Student: What surface does this 66-residue minibinder cover? Its target is the gliding motility-associated protein GldM N-terminal domain-containing protein from Sphingobacterium alkalisoli.

Target: MLLFFLFVGLGEVSLAQTYIQGVAVRPFSEIAHTNTHISTTNRMAYSAAKDLVNSFYTYTTRIKGLDKMAGEYFLVDDMVVQLVCRNRTNDYDFRPFTQTQIELREMFTNMIGETNTLEADYYDELKTVNGSEVLIKYYKSANFKSFFMQDLLSKYVVLGNIYCSMQDIAKAETFIDTLVGSIVFK

Starting binder: MTIKEAIKKMRNSGLDVLADILEDYLEEFGDDLSDEEVKSKVAILIDIYYFNVKELGLEKEFFKRR

This is the structural model for those sequences.
């Protein structure tokens, strides 16, 4: 029923997660440094991350797609942080987040309604942090924050989600800003 | 929005695999979700689709079990 994307088809183990459809997924520590507590000491097993994230929601299928997500999971102050990291294989693999933002706003407007208004269910912010492009997203009804981050040379990409209880939204906002502000790509 | 309305919108937008996921949910649990609950599922599915299909190119692996 609830499946994390870590186990999408042929990628059900950590080794298989490094090669999905030709995309080389990398541990965060191979592509970047940060002064946050993202390390192997707070790394979570997939099953523990799944159980904790499910506990943040009132119904069993809210995060069905989380079971299919690749990457690494970390426990940070009662929040679950998921990171999927990769390097771009060549120059045509570049995808600017200005285009991503436009596409997401169009998709959410079509499905759910207005974006980035007081009443909206989807909010985003696109910014440049230490020479990297960062798209931060918040899903009000789904209660999680997401970010996409890439260096401007298009070498490394970090895709992240932060899952928390409803009472921890402000803490998640502070942490995501601290994390993206401290990431230095290698 | 009802789950049936969300399914229709997804099919009209060419998101048939996401619509199929919502149909499985409708068959299993029925059509008594609140507007907020339906929006939550739609938002999660769109983000997962964009994250795994658009940014990582994992469409085949993402939908393998459907």

Tutor: Mainly through its third helix, it covers a largely hydrophobic surface, running from the target's helical Met107 and Met111 to Phe148 and Leu159 on its strands, with polar loops nearby. The structures are computed, so every effect on binding is a prediction rather than a measurement. Substitutions are always in the binder, and the partners I name for them belong to the target.

Student: Is Ser40Leu + Ile46Tyr + Tyr50Trp likely to strengthen binding?

Tutor: No, it is predicted to weaken it, so the start remains the running best. All three sit in helix 3. Leu40 cannot make serine's hydrogen bonds to Tyr59 and Ser141, Tyr46 loses Phe108, and Trp50 gives up hydrogen bonds to Arg95 and Glu103. The binder also shifts, so the larger side chains may fit poorly.

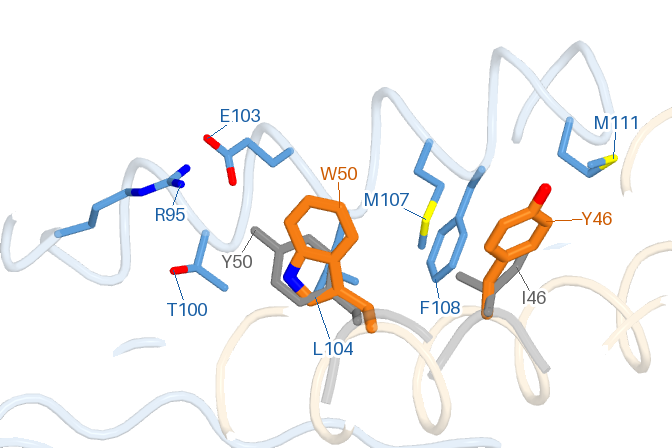
Tyr50Trp and Ile46Tyr near target Glu103, Met107 and Phe108, with old side chains gray, new ones orange and target residues blue. In every panel, a dashed line is a polar contact in that particular model; some don't hold up in repeat predictions, and the text doesn't count them.

Student: True or false: Ser40Thr + Leu58Met + Phe62Asp would cost the binder some binding.

Tutor: False; it gains predicted binding and becomes the running best. In the loop after helix 3, flexible Met58 trades Ile20 for Tyr19 and Lys68. Asp62 only grazes Lys68, as phenylalanine did, and Thr40 loses serine's hydrogen bonds. These contacts do not clearly explain the gain.

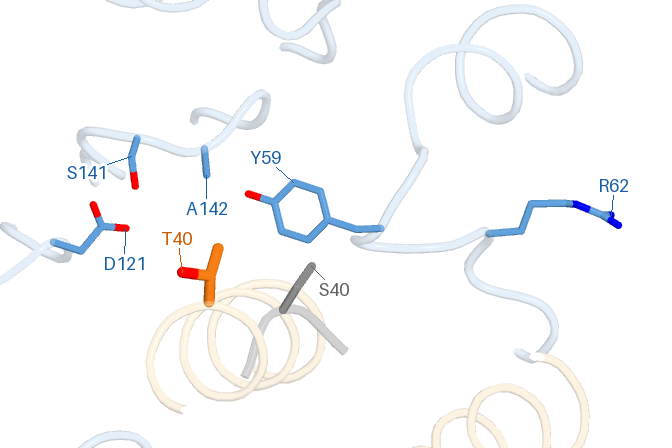
Ser40Thr near target Tyr59, Asp121, Ser141 and Ala142.

Student: Does Lys54Tyr + Phe63Ser reduce affinity for the target?

Tutor: Yes, predicted affinity decreases, and the running best stands. Tyr54 in helix 3 merely brushes Arg95 and its neighbors, while Ser63 in the loop loses phenylalanine's contact with Leu66. The binder moves, perhaps because that hydrophobic support is gone.

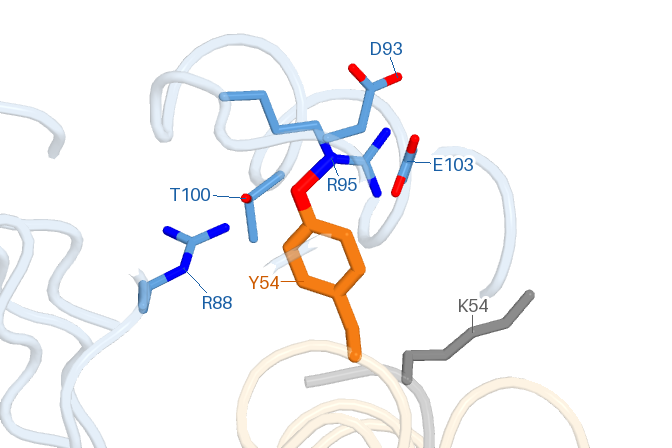
Lys54Tyr near target Arg88, Asp93, Arg95 and Thr100.

Student: In the model, does Ala43Met + Lys60Glu tighten or loosen the complex?

Tutor: It tightens the modelled complex, and both substitutions carry forward. Ala43 in helix 3 reaches only Phe108, whereas methionine adds Ile112, Tyr122 and Tyr139. Filling that hydrophobic hollow is the likely reason, since loop position 60 has no lasting contact either way.

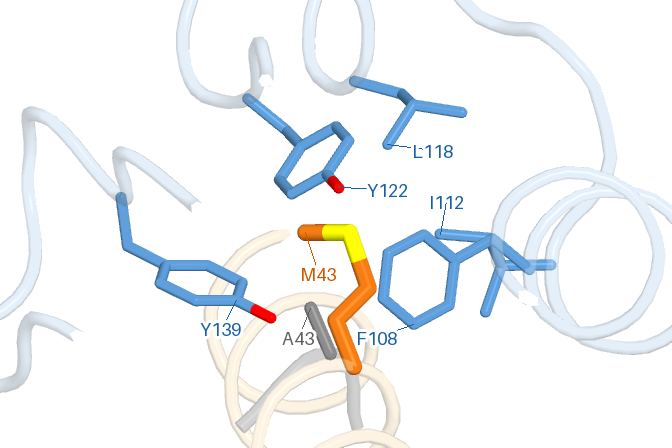
Ala43Met among target Phe108, Ile112, Tyr122 and Tyr139.

Student: Is Glu55Gln + Lys64Tyr + Arg65Pro something I'd regret ordering, binding-wise?

Tutor: No, predicted binding improves, making this the running best. Gln55 in helix 3 replaces salt bridges to Arg88 and Arg95 with a hydrogen bond to Arg88, still resting against Phe148. In the loop, Tyr64 lies against the target's Lys64, and Pro65 makes only light contact. Removing two positive charges near the target's Lys68 may help, though no substitution is tested alone.

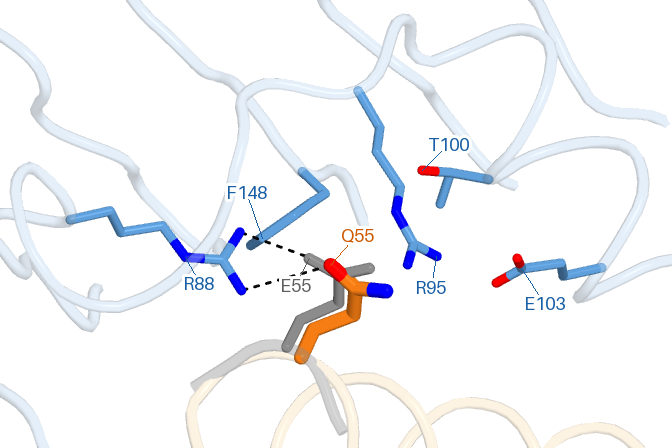
Glu55Gln near target Arg88, Arg95 and Phe148.

Student: True or false: Thr40Met + Ile44Phe + Asp62Lys makes it a weaker binder.

Tutor: True, it is predicted to be weaker, and is set aside. Met40 loses Tyr59. Phe44, a helical turn along, keeps Phe144 but exchanges Tyr59 and Tyr139 for Thr60 and Ile63. Lys62 only skims Val23. The binder repositions, suggesting that the added bulk in helix 3 fits badly.

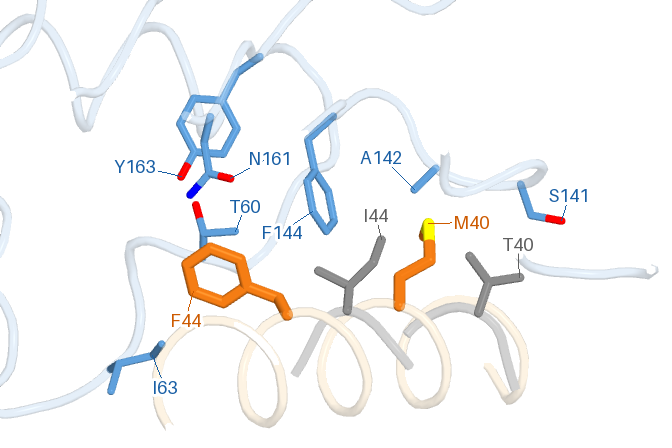
Ile44Phe and Thr40Met near target Thr60, Ile63, Ala142 and Phe144.

Student: Is Met43Trp + Ile44Leu + Phe63Trp likely to strengthen binding?

Tutor: No, predicted binding falls sharply, so we keep the running best. Trp43 retains Phe108 and Ile112 but trades Leu118 and Tyr122 for Asp121 and Tyr139; its rigid rings may suit the hollow less than methionine does. Leu44 loses Tyr139. Trp63 gains a hydrogen bond to the backbone of Gly65, evidently too little to compensate.

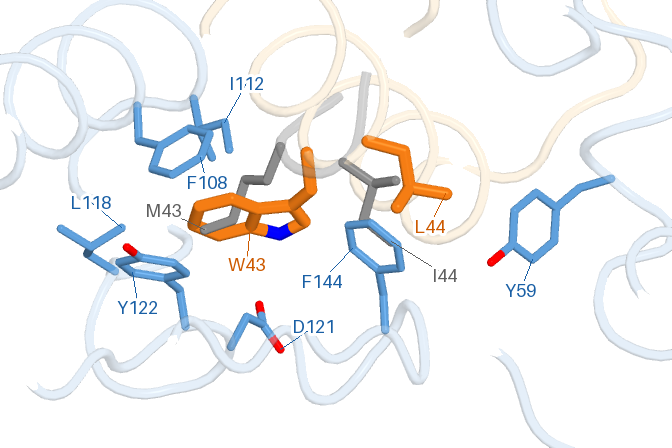
Met43Trp and Ile44Leu near target Tyr59, Phe108, Leu118, Tyr122 and Phe144.

Student: True or false: Met1Ile + Lys41Val + Leu56Met would cost some binding.

Tutor: True, binding is lost in the prediction, and nothing carries forward. Position 1 stays marginal, and Val41 in helix 3 gains contact with Tyr59 and Ile63. At that helix's end, Met56 keeps most of leucine's partners and adds Cys85 and Val157, but loses Ile20 and a backbone hydrogen bond to Arg86. Leucine's branched shape may seat the helix better.

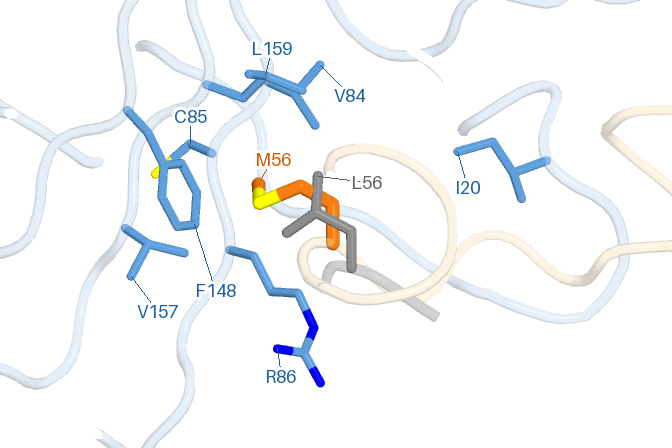
Leu56Met among target Ile20, Val84, Arg86, Phe148 and Leu159.

Student: Does Thr40Asp + Leu56Lys reduce affinity?

Tutor: Yes, predicted affinity drops greatly, leaving the running best in place. Asp40 forms hydrogen bonds to Tyr59 and Ser141, but Lys56 abandons Ile20, Val84, Phe148 and Leu159, and the binder shifts. A positive charge probably suits neither that hydrophobic patch nor the adjacent Arg86.

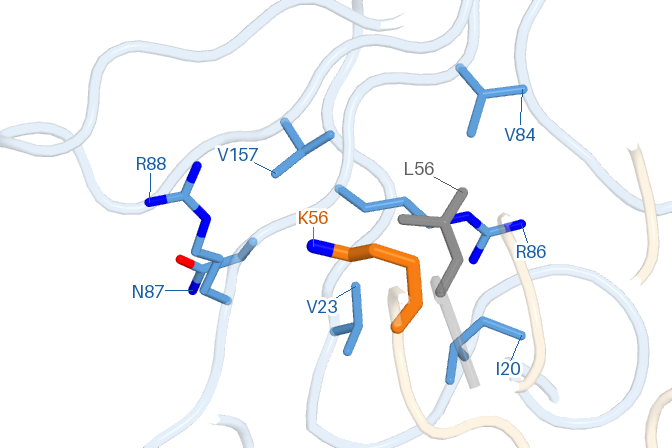
Leu56Lys near target Ile20, Val23, Val84 and Arg86.

Student: In the model, does Asp24Tyr + Leu45Met + Phe51Tyr tighten or loosen the complex?

Tutor: It loosens the modelled complex considerably and is dropped. Position 24 in helix 2 stays clear of the target, and Met45 in helix 3 gains Ile63. Tyr51, further along, keeps Phe148 and Leu159 but leaves Thr100, Leu104 and Lys137 for Met69 and Val84. Its hydroxyl may be hard to accommodate in this mostly nonpolar pocket.

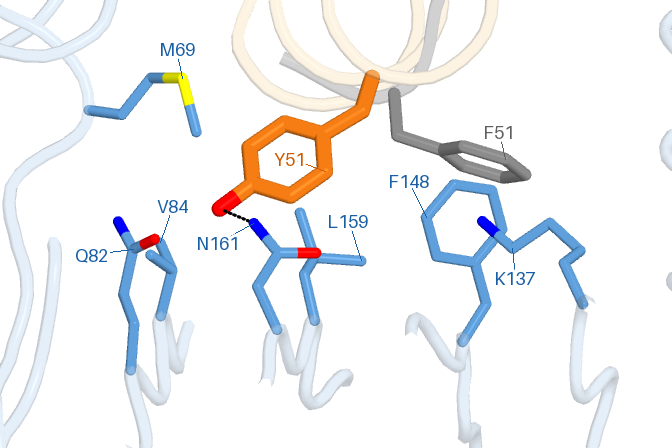
Phe51Tyr among target Met69, Val84, Lys137, Phe148 and Leu159.

Student: Would I regret ordering Ile46Lys + Phe51Thr?

Tutor: Probably; predicted binding gets much worse, so the running best holds. Lys46 loses Phe108 and brings a charge beside Met107 and Met111. Little Thr51 scarcely reaches Lys137, Phe148 and Leu159. Both plausibly leave hydrophobic surface poorly covered.

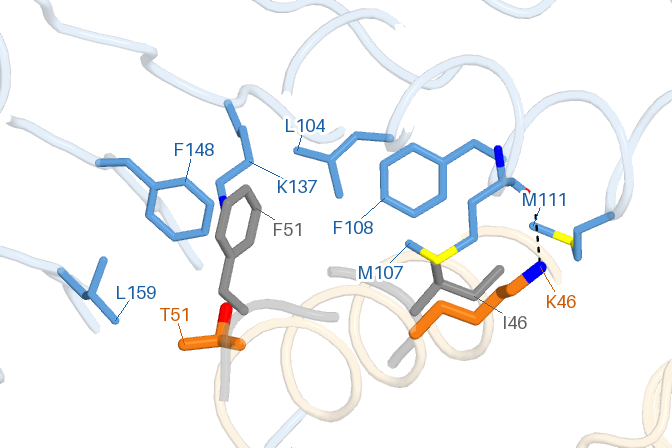
Phe51Thr and Ile46Lys near target Met107, Phe108, Phe148 and Leu159.

Student: True or false: Glu37Pro + Ile46Thr makes it a weaker binder.

Tutor: True, it is predicted to be far weaker, and is not kept. Pro37 loses Tyr59 and could disturb the early part of helix 3. Thr46, smaller and more polar than isoleucine, keeps Met107 and Phe108 but loses Met111. Either could be responsible.

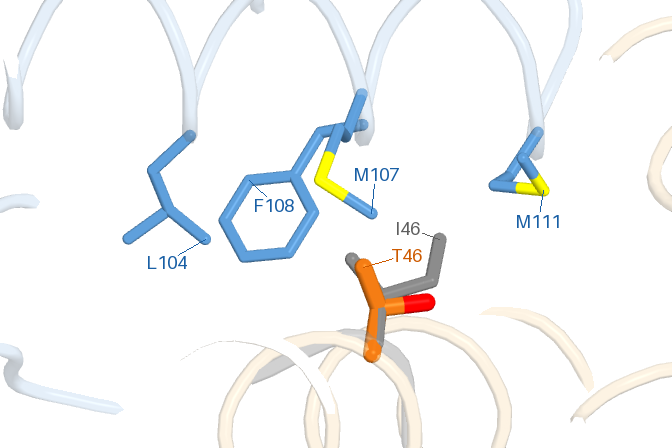
Ile46Thr near target Met107, Phe108 and Met111.

Student: Is Phe51Leu + Tyr64Glu likely to strengthen binding?

Tutor: No, it is expected to weaken it greatly, and the running best stays. Leu51 retains only Phe148 and Leu159, and the binder shifts, so hydrophobicity without phenylalanine's reach may be insufficient. Glu64 hardly meets the target's Lys64, despite their opposite charges.

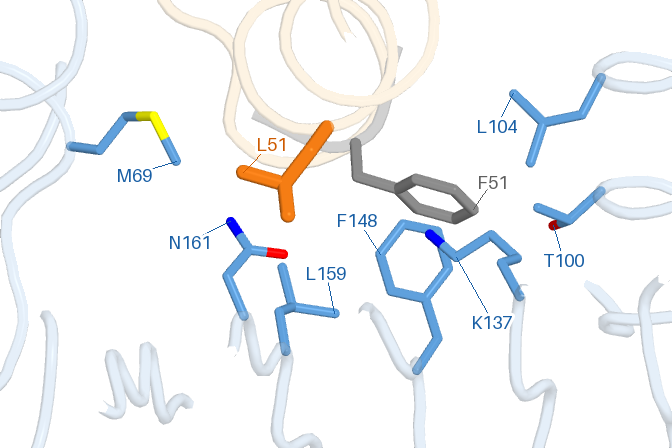
Phe51Leu near target Thr100, Leu104, Phe148 and Leu159.

Student: True or false: Glu28Lys + Lys41Arg would cost some binding.

Tutor: True, predicted binding falls, so neither is adopted. Lys28 in helix 2 puts a positive charge near the target's Lys64, where repulsion is plausible. Arg41, like the lysine it replaces, only skims the target loop around Thr61.

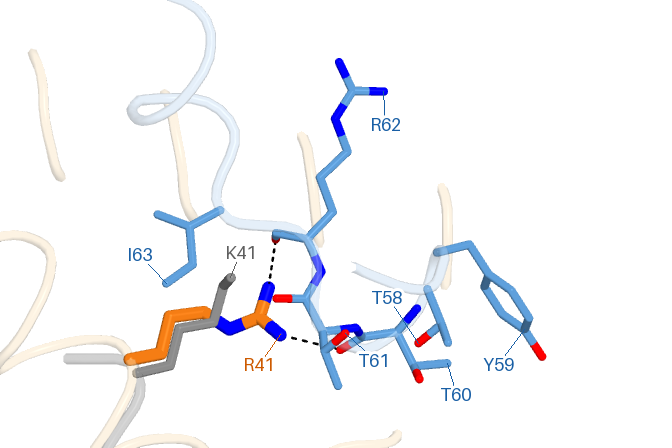
Lys41Arg beside target Thr60, Thr61 and Arg62.

Student: Does Leu15Ala + Lys39Asn + Phe51Tyr reduce affinity?

Tutor: Yes, predicted affinity decreases steeply, and the running best is unchanged. Ala15, in a loop, loses a faint contact with Met111, and Asn39 in helix 3 loses the salt bridge to Glu114. Tyr51 again moves toward Met69 and Val84, and the binder shifts. That repetition casts suspicion on the tyrosine without isolating it.

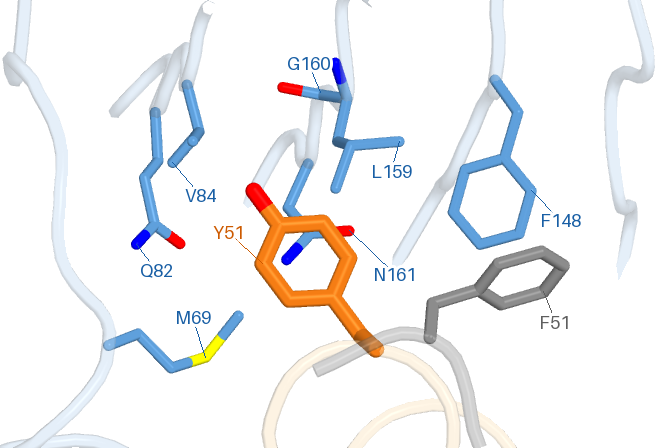
Phe51Tyr near target Met69, Val84, Phe148 and Leu159.

Student: Which design is best overall?

Tutor: The one combining Ser40Thr + Ala43Met + Glu55Gln + Leu58Met + Lys60Glu + Phe62Asp + Lys64Tyr + Arg65Pro. It is predicted to bind far better than the start, with a confidently modelled interface.

Final binder: MTIKEAIKKMRNSGLDVLADILEDYLEEFGDDLSDEEVKTKVMILIDIYYFNVKQLGMEEEDFYPR

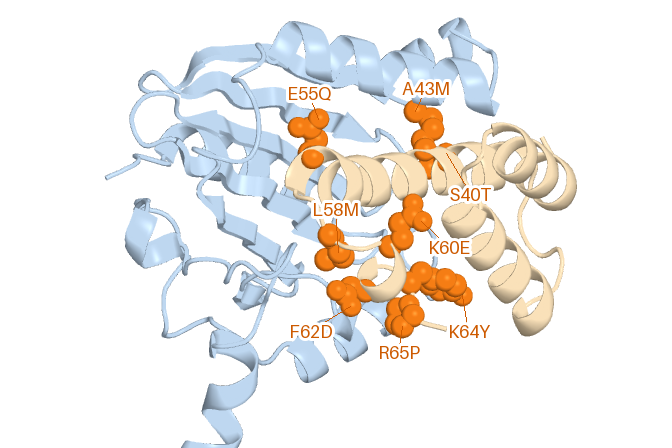
The final complex, with the target pale blue, the binder pale orange and side chains that differ from the start as orange spheres.

Student: So what does this target want from a binder?

Tutor: The predictions favor a closely fitted hydrophobic face on helix 3. That means flexible methionine at 43 for the target's Phe108 and Tyr122 hollow, isoleucine at 44 and 46, phenylalanine at 51 spanning the target's Leu104 and Phe148, and leucine at 56 against its Val84 and Leu159.

Polar links accompany that face: the binder's Lys39 pairs with the target's Glu114, Asp47 with its Lys137 and Tyr139, Tyr50 with its Glu103, and Gln55 with its Arg88.

The predictions argue against extra bulk at 40 and 44, tryptophan at 43 or 50, polar replacements at 46 or 56, any of the tested replacements for Phe51, and added positive charge near the target's Lys64. Since the substitutions come in groups, each single-position preference remains an inference.